# Mutations in a minibinder against a Pedobacter lipocalin-like protein

The starting design was an 80-residue minibinder modelled against a lipocalin-like domain-containing protein from Pedobacter.

Target sequence: MLKTRLNIFLTIFFLWTLSSCHPLGCSWDFGYTQLKVEPNESKLIGIYILSEKSKSYLKDHGLNPEICILKLNADKSFNLENVPSSISNDDLKGSDGTQNKYGTWSVSCDKSYDCMIELQGTCVVPLCEKDDRISIPITIGDGDECNGIVFEKR

Starting binder sequence: MREYKNPVAYRRLRIFGMEIDVFVYEEDGYYVVRLIVKYRERTYLGTYRYNKETGELRKLPYSQAPLSKRKVYFLIRLVL

Predicted starting complex, target first:
């Protein structure tokens, strides 16, 4: 009897949680496959530009996508240039404008997480690819709000 | 990323179209909740702080899991 009431409560609570999500998933990061094996560093080093959907995201927020760049350097430093201020885990969601960020990057892969890339001070995200291009999807805000940008290696 | 040891609770759930490992760690006045979420061929990490006294849930930096706070709160209640 107590277990039956608990199950009903959990069922009602579960149904309540469904009202706040996109039932079919987000489109901004569709088609990117996470790597399971660490790629050669030479594949990672270089300049990354926004995907076409991510360019539209920036334009919708009054930002210039053509100057928004991520660079991964051989010395393990990174540069983010003219990225939306809201990209930071410092929760500047709703802030207008852009920022530059600098730090170190690293990749780790294991059985539990597959491959992840850390941009120190900014994010830890899945390291992905699409059409043989290394891609770095970065969520903005809560994950089921379907806001985010993808950097693709040029 | 901070490592946590000796969870007080752990469950693997298949819910919301995801496979979710929920790890709960005890700290003074709080639970720290870590999620490993597998969804659409990707793995996401989530880290949250749950206030034992107030029930307030806060997303910690670097969390990228495709879950609202509402869903995370439900998962915590299910595991505890």
């Amino acid at each position: 009897m107590l277990k039956t009431r608990l199950n009903i409560f959990l069922t009602i609570f579960f149904l309540w949680t469904l009202s706040s999500c996109h039932p079919l998933g987000c489109s901004w990061d569709f088609g990117y496959t996470q790597l399971k094996v660490e790629p050669n560093e030479s594949k990672l080093i270089g300049i990354y530009i926004l995907s076409e959907k991510s360019k539209s995201y920036l334009k919708d927020h009054g930002l210039n996508p053509e100057i928004c760049i991520l660079k991964l350097n051989a010395d393990k430093s990174f540069n983010l240039e003219n990225v939306p201020s809201s990209i930071s885990n410092d929760d500047l969601k709703g802030s207008d404008g852009t920022q530059n960020k600098y730090g170190t990057w690293s990749v780790s892969c294991d059985k539990s997480y597959d491959c992840m890339i850390e941009l120190q001070g900014t994010c830890v995200v899945p390291l992905c690819e699409k059409d043989d291009r290394i891609s770095i999807p970065i969520t903005i805000g809560d994950g089921d709000e379907c806001n985010g940008i993808v950097f693709e290696k040029r | 990323m901070r490592e946590y040891k000796n969870p007080v609770a752990y469950r693997r759930l298949r819910i919301f179209g995801m496979e979710i490992d929920v790890f709960v760690y005890e700290e003074d006045g709080y639970y720290v909740v870590r999620l490993i979420v597998k969804y659409r061929e990707r793995t996401y990490l989530g880290t949250y702080r749950y206030n034992k006294e107030t029930g307030e849930l806060r997303k910690l930096p670097y969390s990228q899991a495709p879950l609202s706070k509402r869903k995370v709160y439900f998962l915590i209640r299910l595991v505890l």

The binder's fourth strand lay against target Asp29, Gln34, Tyr113 and Met116. A loop carrying binder Tyr62, Gln64 and Ser68 reached target residues 121–125, Thr139 and Asp144, while the binder's helix met the target's hydrophobic N-terminal stretch.

All structures and outcomes here were computed, and no affinity was measured. Each candidate was made from, and compared with, the current lead, initially the starting design. Mutated positions always belong to the binder.

## Lysine 5 to glutamate

Overall, this variant was predicted to bind about as well as the starting design. Neither side chain at this loop position touched the target steadily, which may explain why the charge reversal was tolerated. It was not kept.

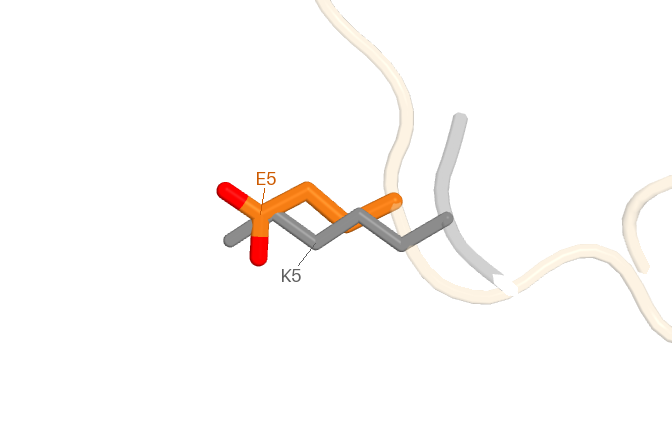
Lysine 5 to glutamate, with no target residue near enough to draw; close-ups show old side chains in gray, new ones in orange and target residues in blue. Each close-up shows one of several predicted models, with close polar atoms joined by dashes; only those that persist from model to model count as bonds in the text.

## Lysine 59 to tyrosine

Predicted binding moved upward, and this candidate became the current lead. On the fifth strand, lysine had hydrogen-bonded to the backbone of target Gly141. Tyrosine instead packed against target Asp91, bonded to it through its own backbone, and hydrogen-bonded to target Asp142. The ring may have supplied useful packing surface, although the whole binder also shifted, rearranging contacts elsewhere.

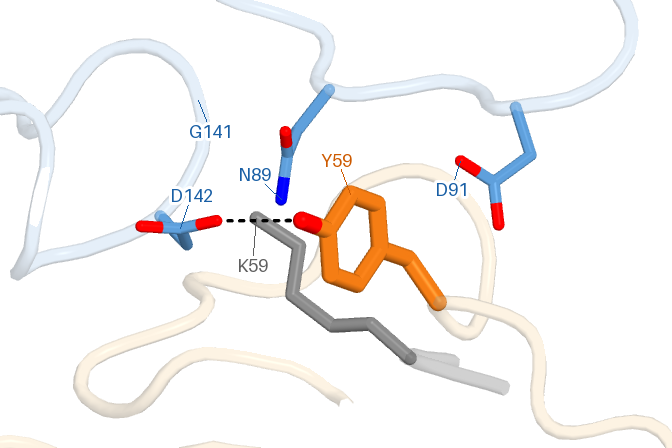
Lysine 59 to tyrosine, with target Asn89, Asp91, Gly141 and Asp142.

## Lysine 71 to phenylalanine

When phenylalanine was tried, modelled binding dropped, and the lead stood. In the binder's helix, Lys71 had packed against target Trp16 and Asp144 and formed a salt bridge with the latter. Phenylalanine only grazed Trp16 and could not pair with a carboxylate, a likely reason for the decline.

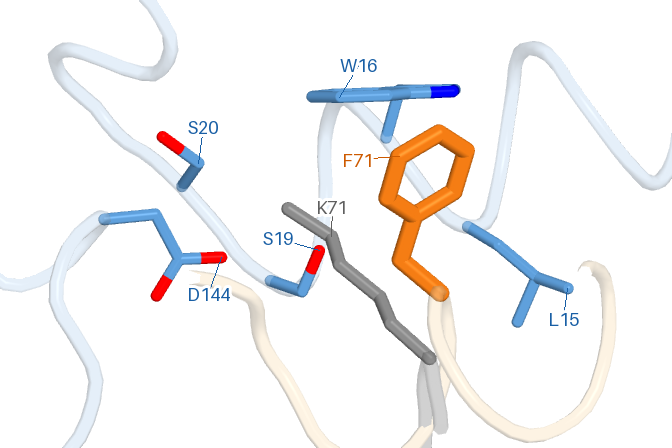
Lysine 71 to phenylalanine, with target Trp16, Ser19 and Asp144.

## Serine 68 to lysine and lysine 69 to tyrosine

Predicted binding was diminished by this pair, which was discarded. Loop residue 68 exchanged a hydrogen bond to target Asp144 for a salt bridge. Helix residue 69 gave up its salt bridge to target Asp91 and packed against target Leu92. Binder Leu45 also lost contact with target Tyr113 and Met116. Neither mutation could be blamed individually.

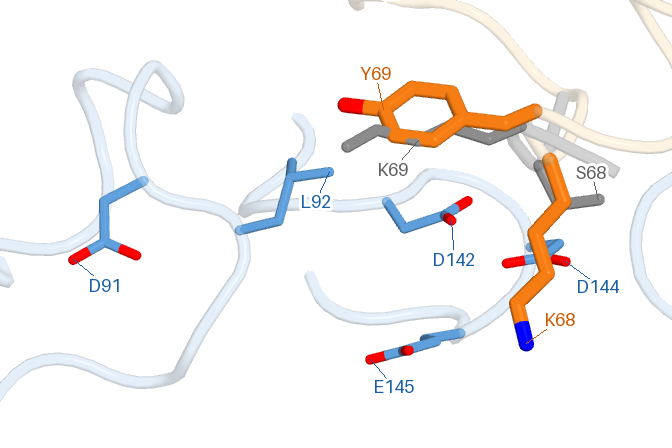
Serine 68 to lysine and lysine 69 to tyrosine, with target Asp91, Leu92, Asp142 and Asp144.

## Glutamate 41 to glycine

The computation gave essentially unaltered binding, leaving the lead in place. This loop glutamate had only brushed target Gln34 and Lys36, and glycine still brushed Gln34, so the side chain probably contributed little.

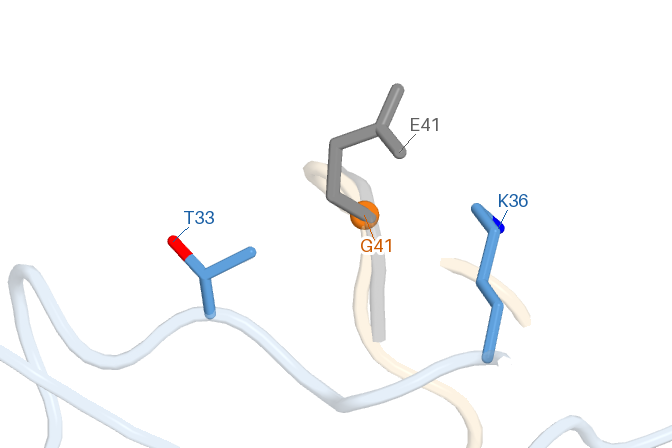
Glutamate 41 to glycine, with target Thr33 and Lys36.

## Arginine 42 to leucine

On balance, the leucine variant was predicted to bind far more strongly, and it became the current lead. On the fourth strand, arginine had formed a salt bridge with target Asp29, hydrogen-bonded to the backbones of target Asp29 and Tyr32, and touched target Cys128. Leucine surrendered these and packed against target Asp29, Tyr32 and Gln34.

A compact hydrophobic group may have fitted better than a long, charged one that is costly to strip of water. Binder Tyr59 lost its bond to target Asp142, suggesting that bond was dispensable.

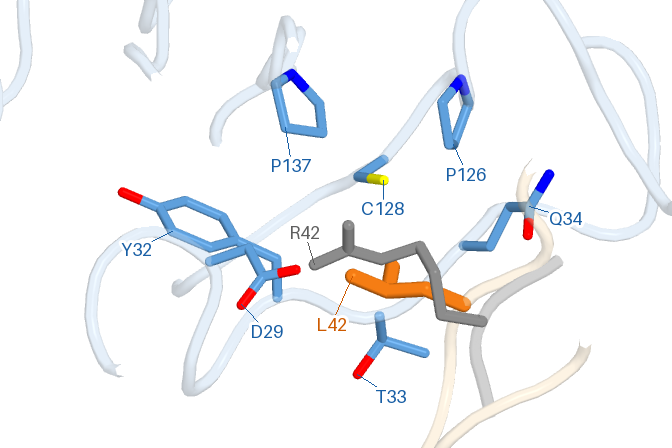
Arginine 42 to leucine, with target Asp29, Tyr32, Gln34 and Cys128.

## Valine 33 to isoleucine and lysine 38 to methionine

Predicted binding showed no clear movement, and neither third-strand mutation was kept. Position 33 had no steady target contact in either form. Methionine lost the hydrogen bond from Lys38 to the backbone of target Ser112, apparently at little cost.

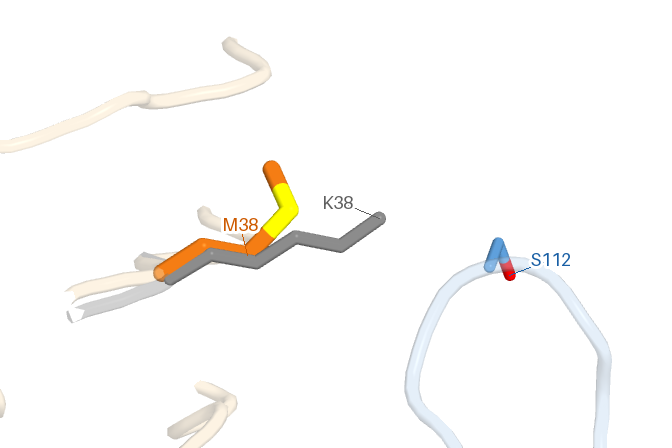
Lysine 38 to methionine, with target Ser112.

## Arginine 11 to lysine and threonine 43 to valine

With these mutations, modelled binding held steady, and the lead remained. Position 11, on the first strand, made no lasting target contact either way. On the fourth strand, valine preserved threonine's backbone bond to target Gln34 and its packing against target Tyr113 and Met116, adding packing on Gln34. Their shared branched shape seemed to matter more than the hydroxyl.

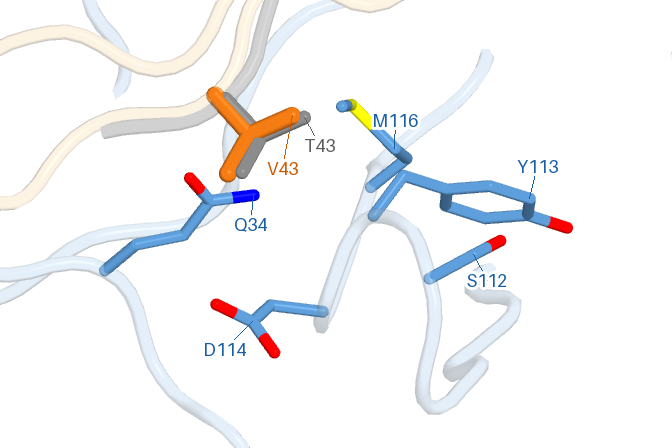
Threonine 43 to valine, with target Gln34, Tyr113 and Met116.

## Methionine 1 to leucine

Predicted binding was largely unaffected, and the mutation was not adopted. At the binder's N-terminus, leucine retained methionine's packing against target Tyr113 and its backbone bond to target Glu118, but lost target Met116. Either hydrophobic side chain appeared adequate.

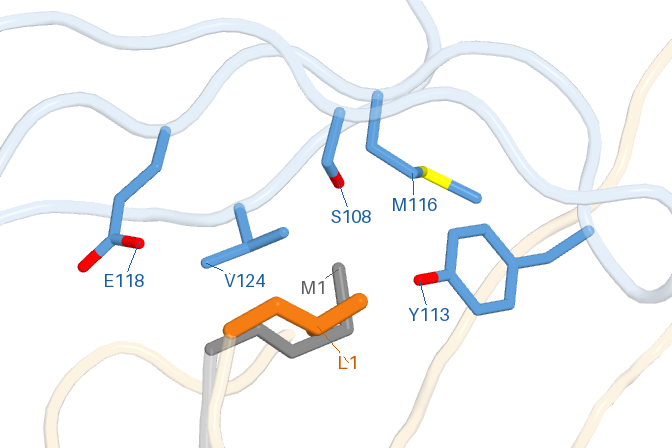
Methionine 1 to leucine, with target Tyr113, Met116 and Glu118.

## Arginine 40 to lysine and lysine 71 to arginine

Much weaker binding was computed for this pair, which was rejected. Loop residue 40 lost its hydrogen bond to the backbone of target Cys26, and binder Leu42 lost contact with target Tyr32. Arg71 preserved the packing on target Trp16 and the salt bridge with target Asp144. Conserving both charges was therefore insufficient, but the responsible mutation was not isolated.

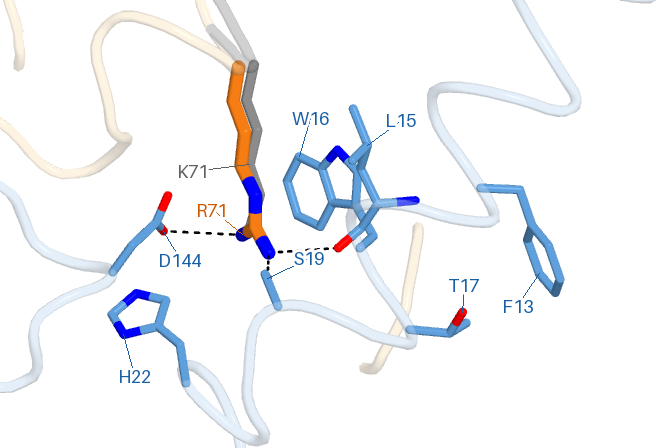
Lysine 71 to arginine, with target Trp16, His22 and Asp144.

## Lysine 71 to phenylalanine, alongside Leu42

In all, this variant was predicted to bind far more weakly, and it was dropped. The ring packed against target Cys21 in place of Trp16 and Asp144, which apparently did not compensate for the missing salt bridge. Binder Leu42 and Ala65 also lost packing on target Tyr32 and Asp142, respectively.

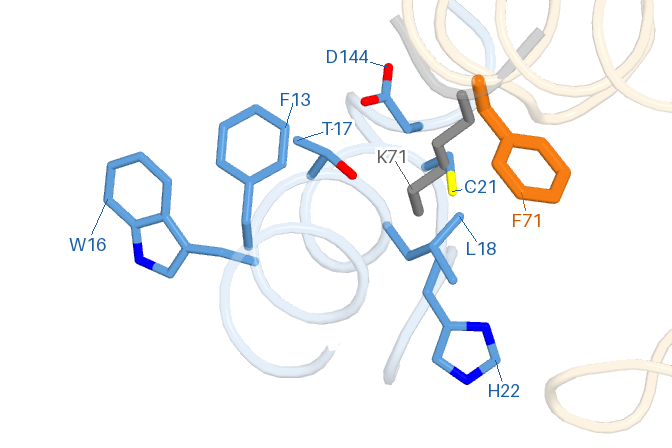
Lysine 71 to phenylalanine, with target Trp16, Cys21 and Asp144.

## Proline 66 to glycine and arginine 77 to valine

Predicted binding moved sharply downward, so the lead was retained. Proline had only skimmed target Gly143 and Asp144, whereas glycine formed a backbone bond with Asp144. In the helix, valine lost arginine's packing against target Phe9. Binder Gln64 also lost a hydrogen bond to target Thr139. A looser loop or the lost helix contact could have been responsible.

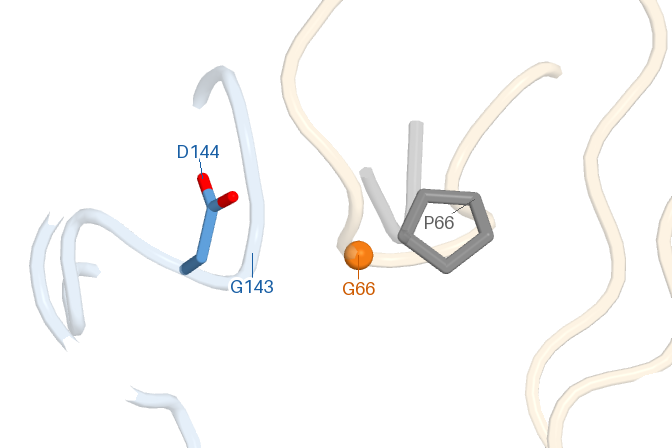
Proline 66 to glycine, with target Gly143 and Asp144.

## Lysine 71 to glutamine

When glutamine was tried, modelled binding fell steeply, and it was not kept. It left target Trp16 and Asp144 and made only marginal contact with target Thr17 and His22. Binder Ser68 also lost its backbone bond to Asp144. Polarity without positive charge appeared insufficient here.

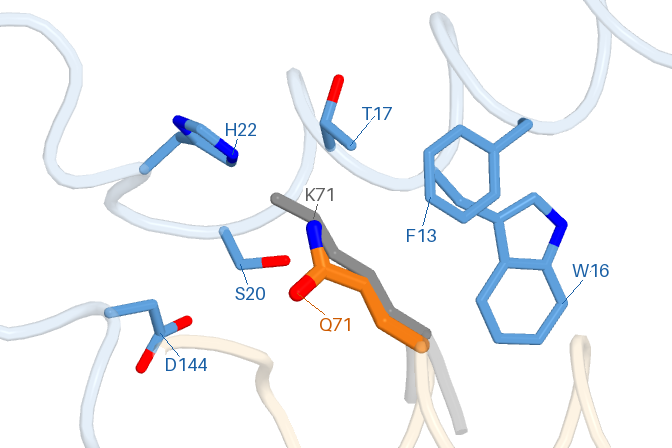
Lysine 71 to glutamine, with target Trp16, Thr17, His22 and Asp144.

## Methionine 1 to leucine and threonine 47 to aspartate

Predicted binding was enhanced by this pair, which became the current lead. Leu1 kept the contacts with target Tyr113 and Glu118 and exchanged target Met116 for Val124. Binder Ile36 gained packing against target Ser112 and Tyr113. Because leucine alone had been neutral, the gain presumably depended on Asp47, alone or in combination. That fourth-strand position had no steady target contact before or after, so the contacts did not explain its role.

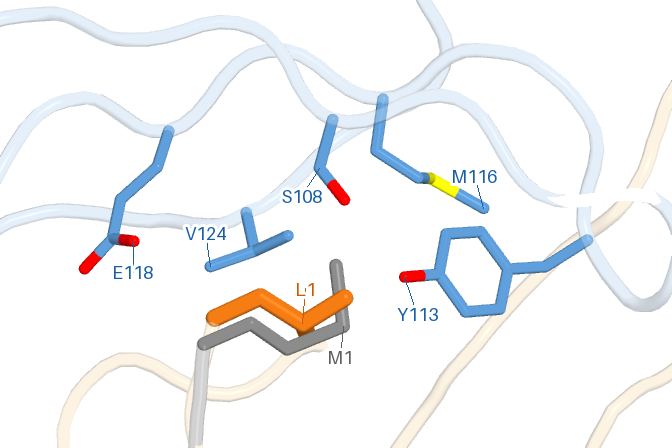
Methionine 1 to leucine, with target Tyr113, Met116, Glu118 and Val124.

## Lysine 71 to phenylalanine, alongside Leu1 and Asp47

Far weaker binding was computed, and the lead was unchanged. Here lysine had hydrogen-bonded to the backbone of target Ser19 as well as pairing with target Asp144. Phenylalanine did neither and merely grazed target Leu18, again pointing to a need for the charged group.

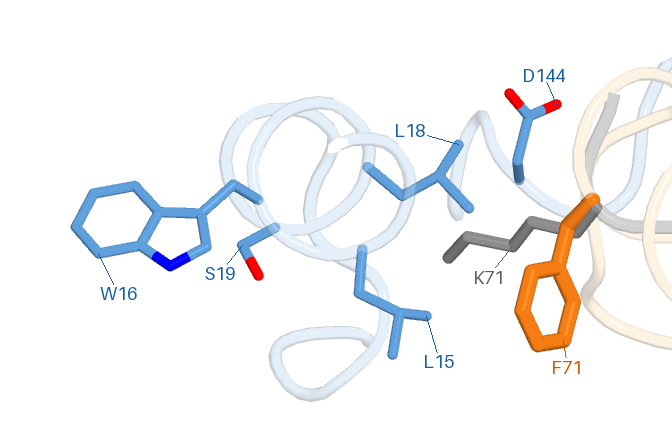
Lysine 71 to phenylalanine, with target Leu18, Ser19 and Asp144.

## Lysine 38 to glutamine

Overall, this variant was predicted to bind much like the lead and was set aside. Glutamine lost the hydrogen bond to the backbone of target Ser112. As with methionine earlier, that bond seemed expendable.

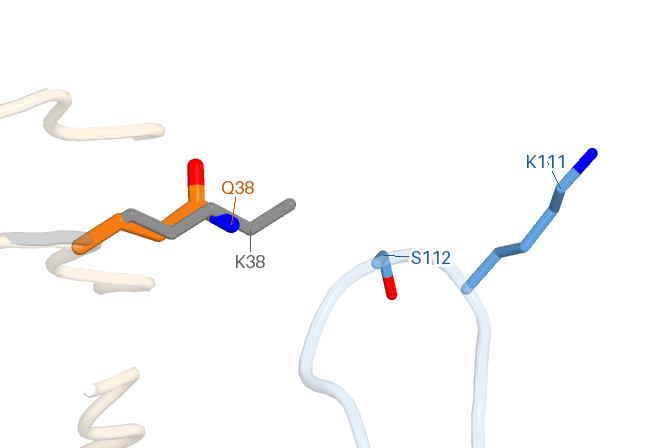
Lysine 38 to glutamine, with target Lys111 and Ser112.

## Glutamate 19 to lysine

Predicted binding stayed level, and the lead stood. This second-strand position formed no steady target contact with either charge, consistent with the neutral result.

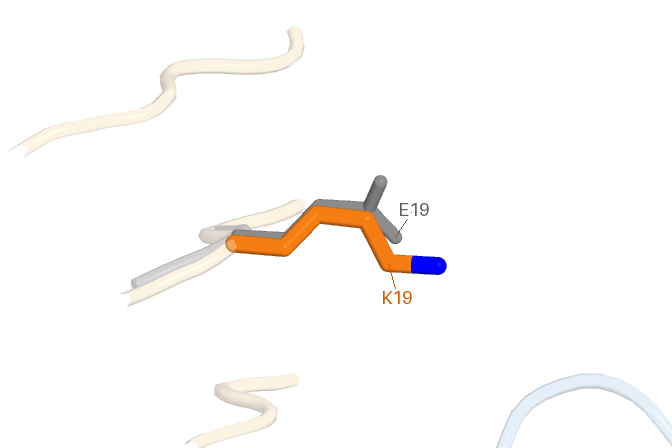
Glutamate 19 to lysine, with no target residue near enough to draw.

## Tyrosine 39 to isoleucine and arginine 70 to lysine

With this pair, modelled binding held about steady, and neither mutation was kept. On the third strand, tyrosine had brushed target Pro23 and Leu24, while isoleucine brushed target His22 and Gly25. Helix position 70 had no stable contact in either form, so little was probably at stake.

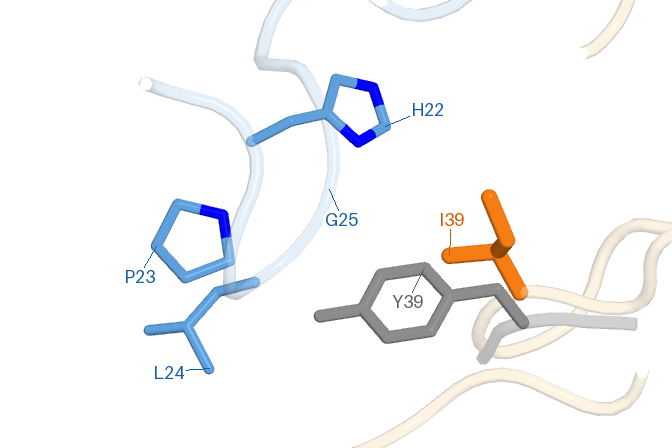
Tyrosine 39 to isoleucine, with target His22, Pro23, Leu24 and Gly25.

## Leucine 67 to lysine

Predicted binding was essentially unaffected, and the lead remained. Loop residue Leu67 had lightly touched target residues 142–144, whereas lysine formed a salt bridge with Asp144. That carboxylate already had binder Lys71 as a partner, and lost packing at binder Leu42 and Thr43 may have offset any benefit.

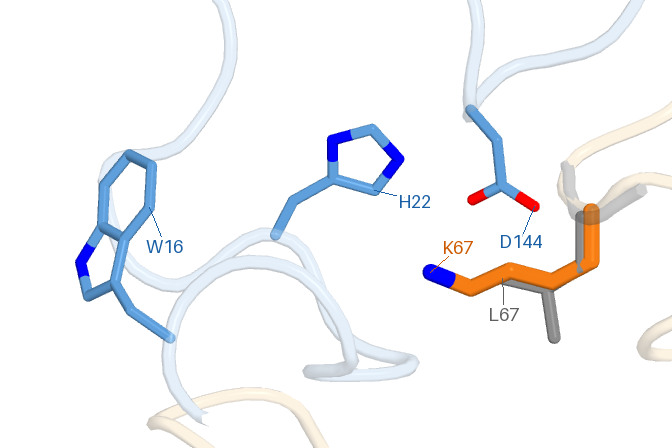
Leucine 67 to lysine, with target Trp16, His22 and Asp144.

## Final design and interface preferences

The best design carried methionine 1 to leucine, arginine 42 to leucine, threonine 47 to aspartate and lysine 59 to tyrosine. Its interface was modelled with confidence, and its predicted binding was far stronger than at the start.

Final binder sequence: LREYKNPVAYRRLRIFGMEIDVFVYEEDGYYVVRLIVKYRELTYLGDYRYNKETGELRYLPYSQAPLSKRKVYFLIRLVL

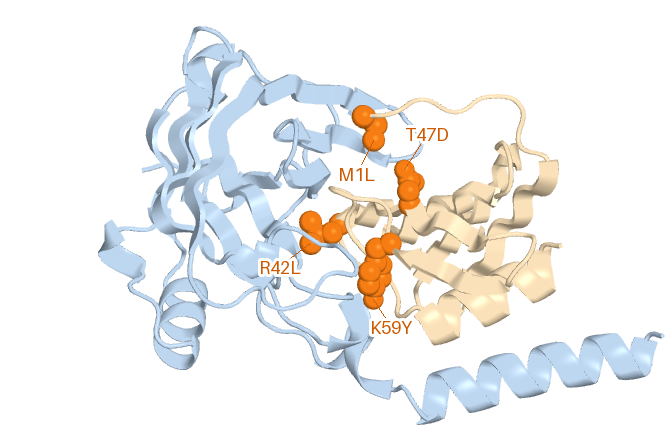
The final complex, with the target in pale blue, the binder in pale orange and the mutated side chains as orange spheres.

The predictions favored leucine over arginine at binder position 42, against target Asp29, Tyr32 and Gln34, and tyrosine at 59, against target Asp90 and Asp91. They favored lysine at 71, paired with target Asp144. Near target Tyr113, position 43 accepted threonine or valine, and position 1 methionine or leucine, the latter giving a gain only alongside Asp47. Binder Tyr62 and Gln64 held target Gly121, Thr122, Val125 and Thr139, but were never varied.

The predictions argued most consistently against uncharged replacements for Lys71. They also supported keeping binder Arg40, Pro66, Ser68, Lys69 and Arg77, although these were changed only in paired mutations. An additional salt bridge to target Asp144 brought no predicted gain, and neither did charge reversals away from the interface.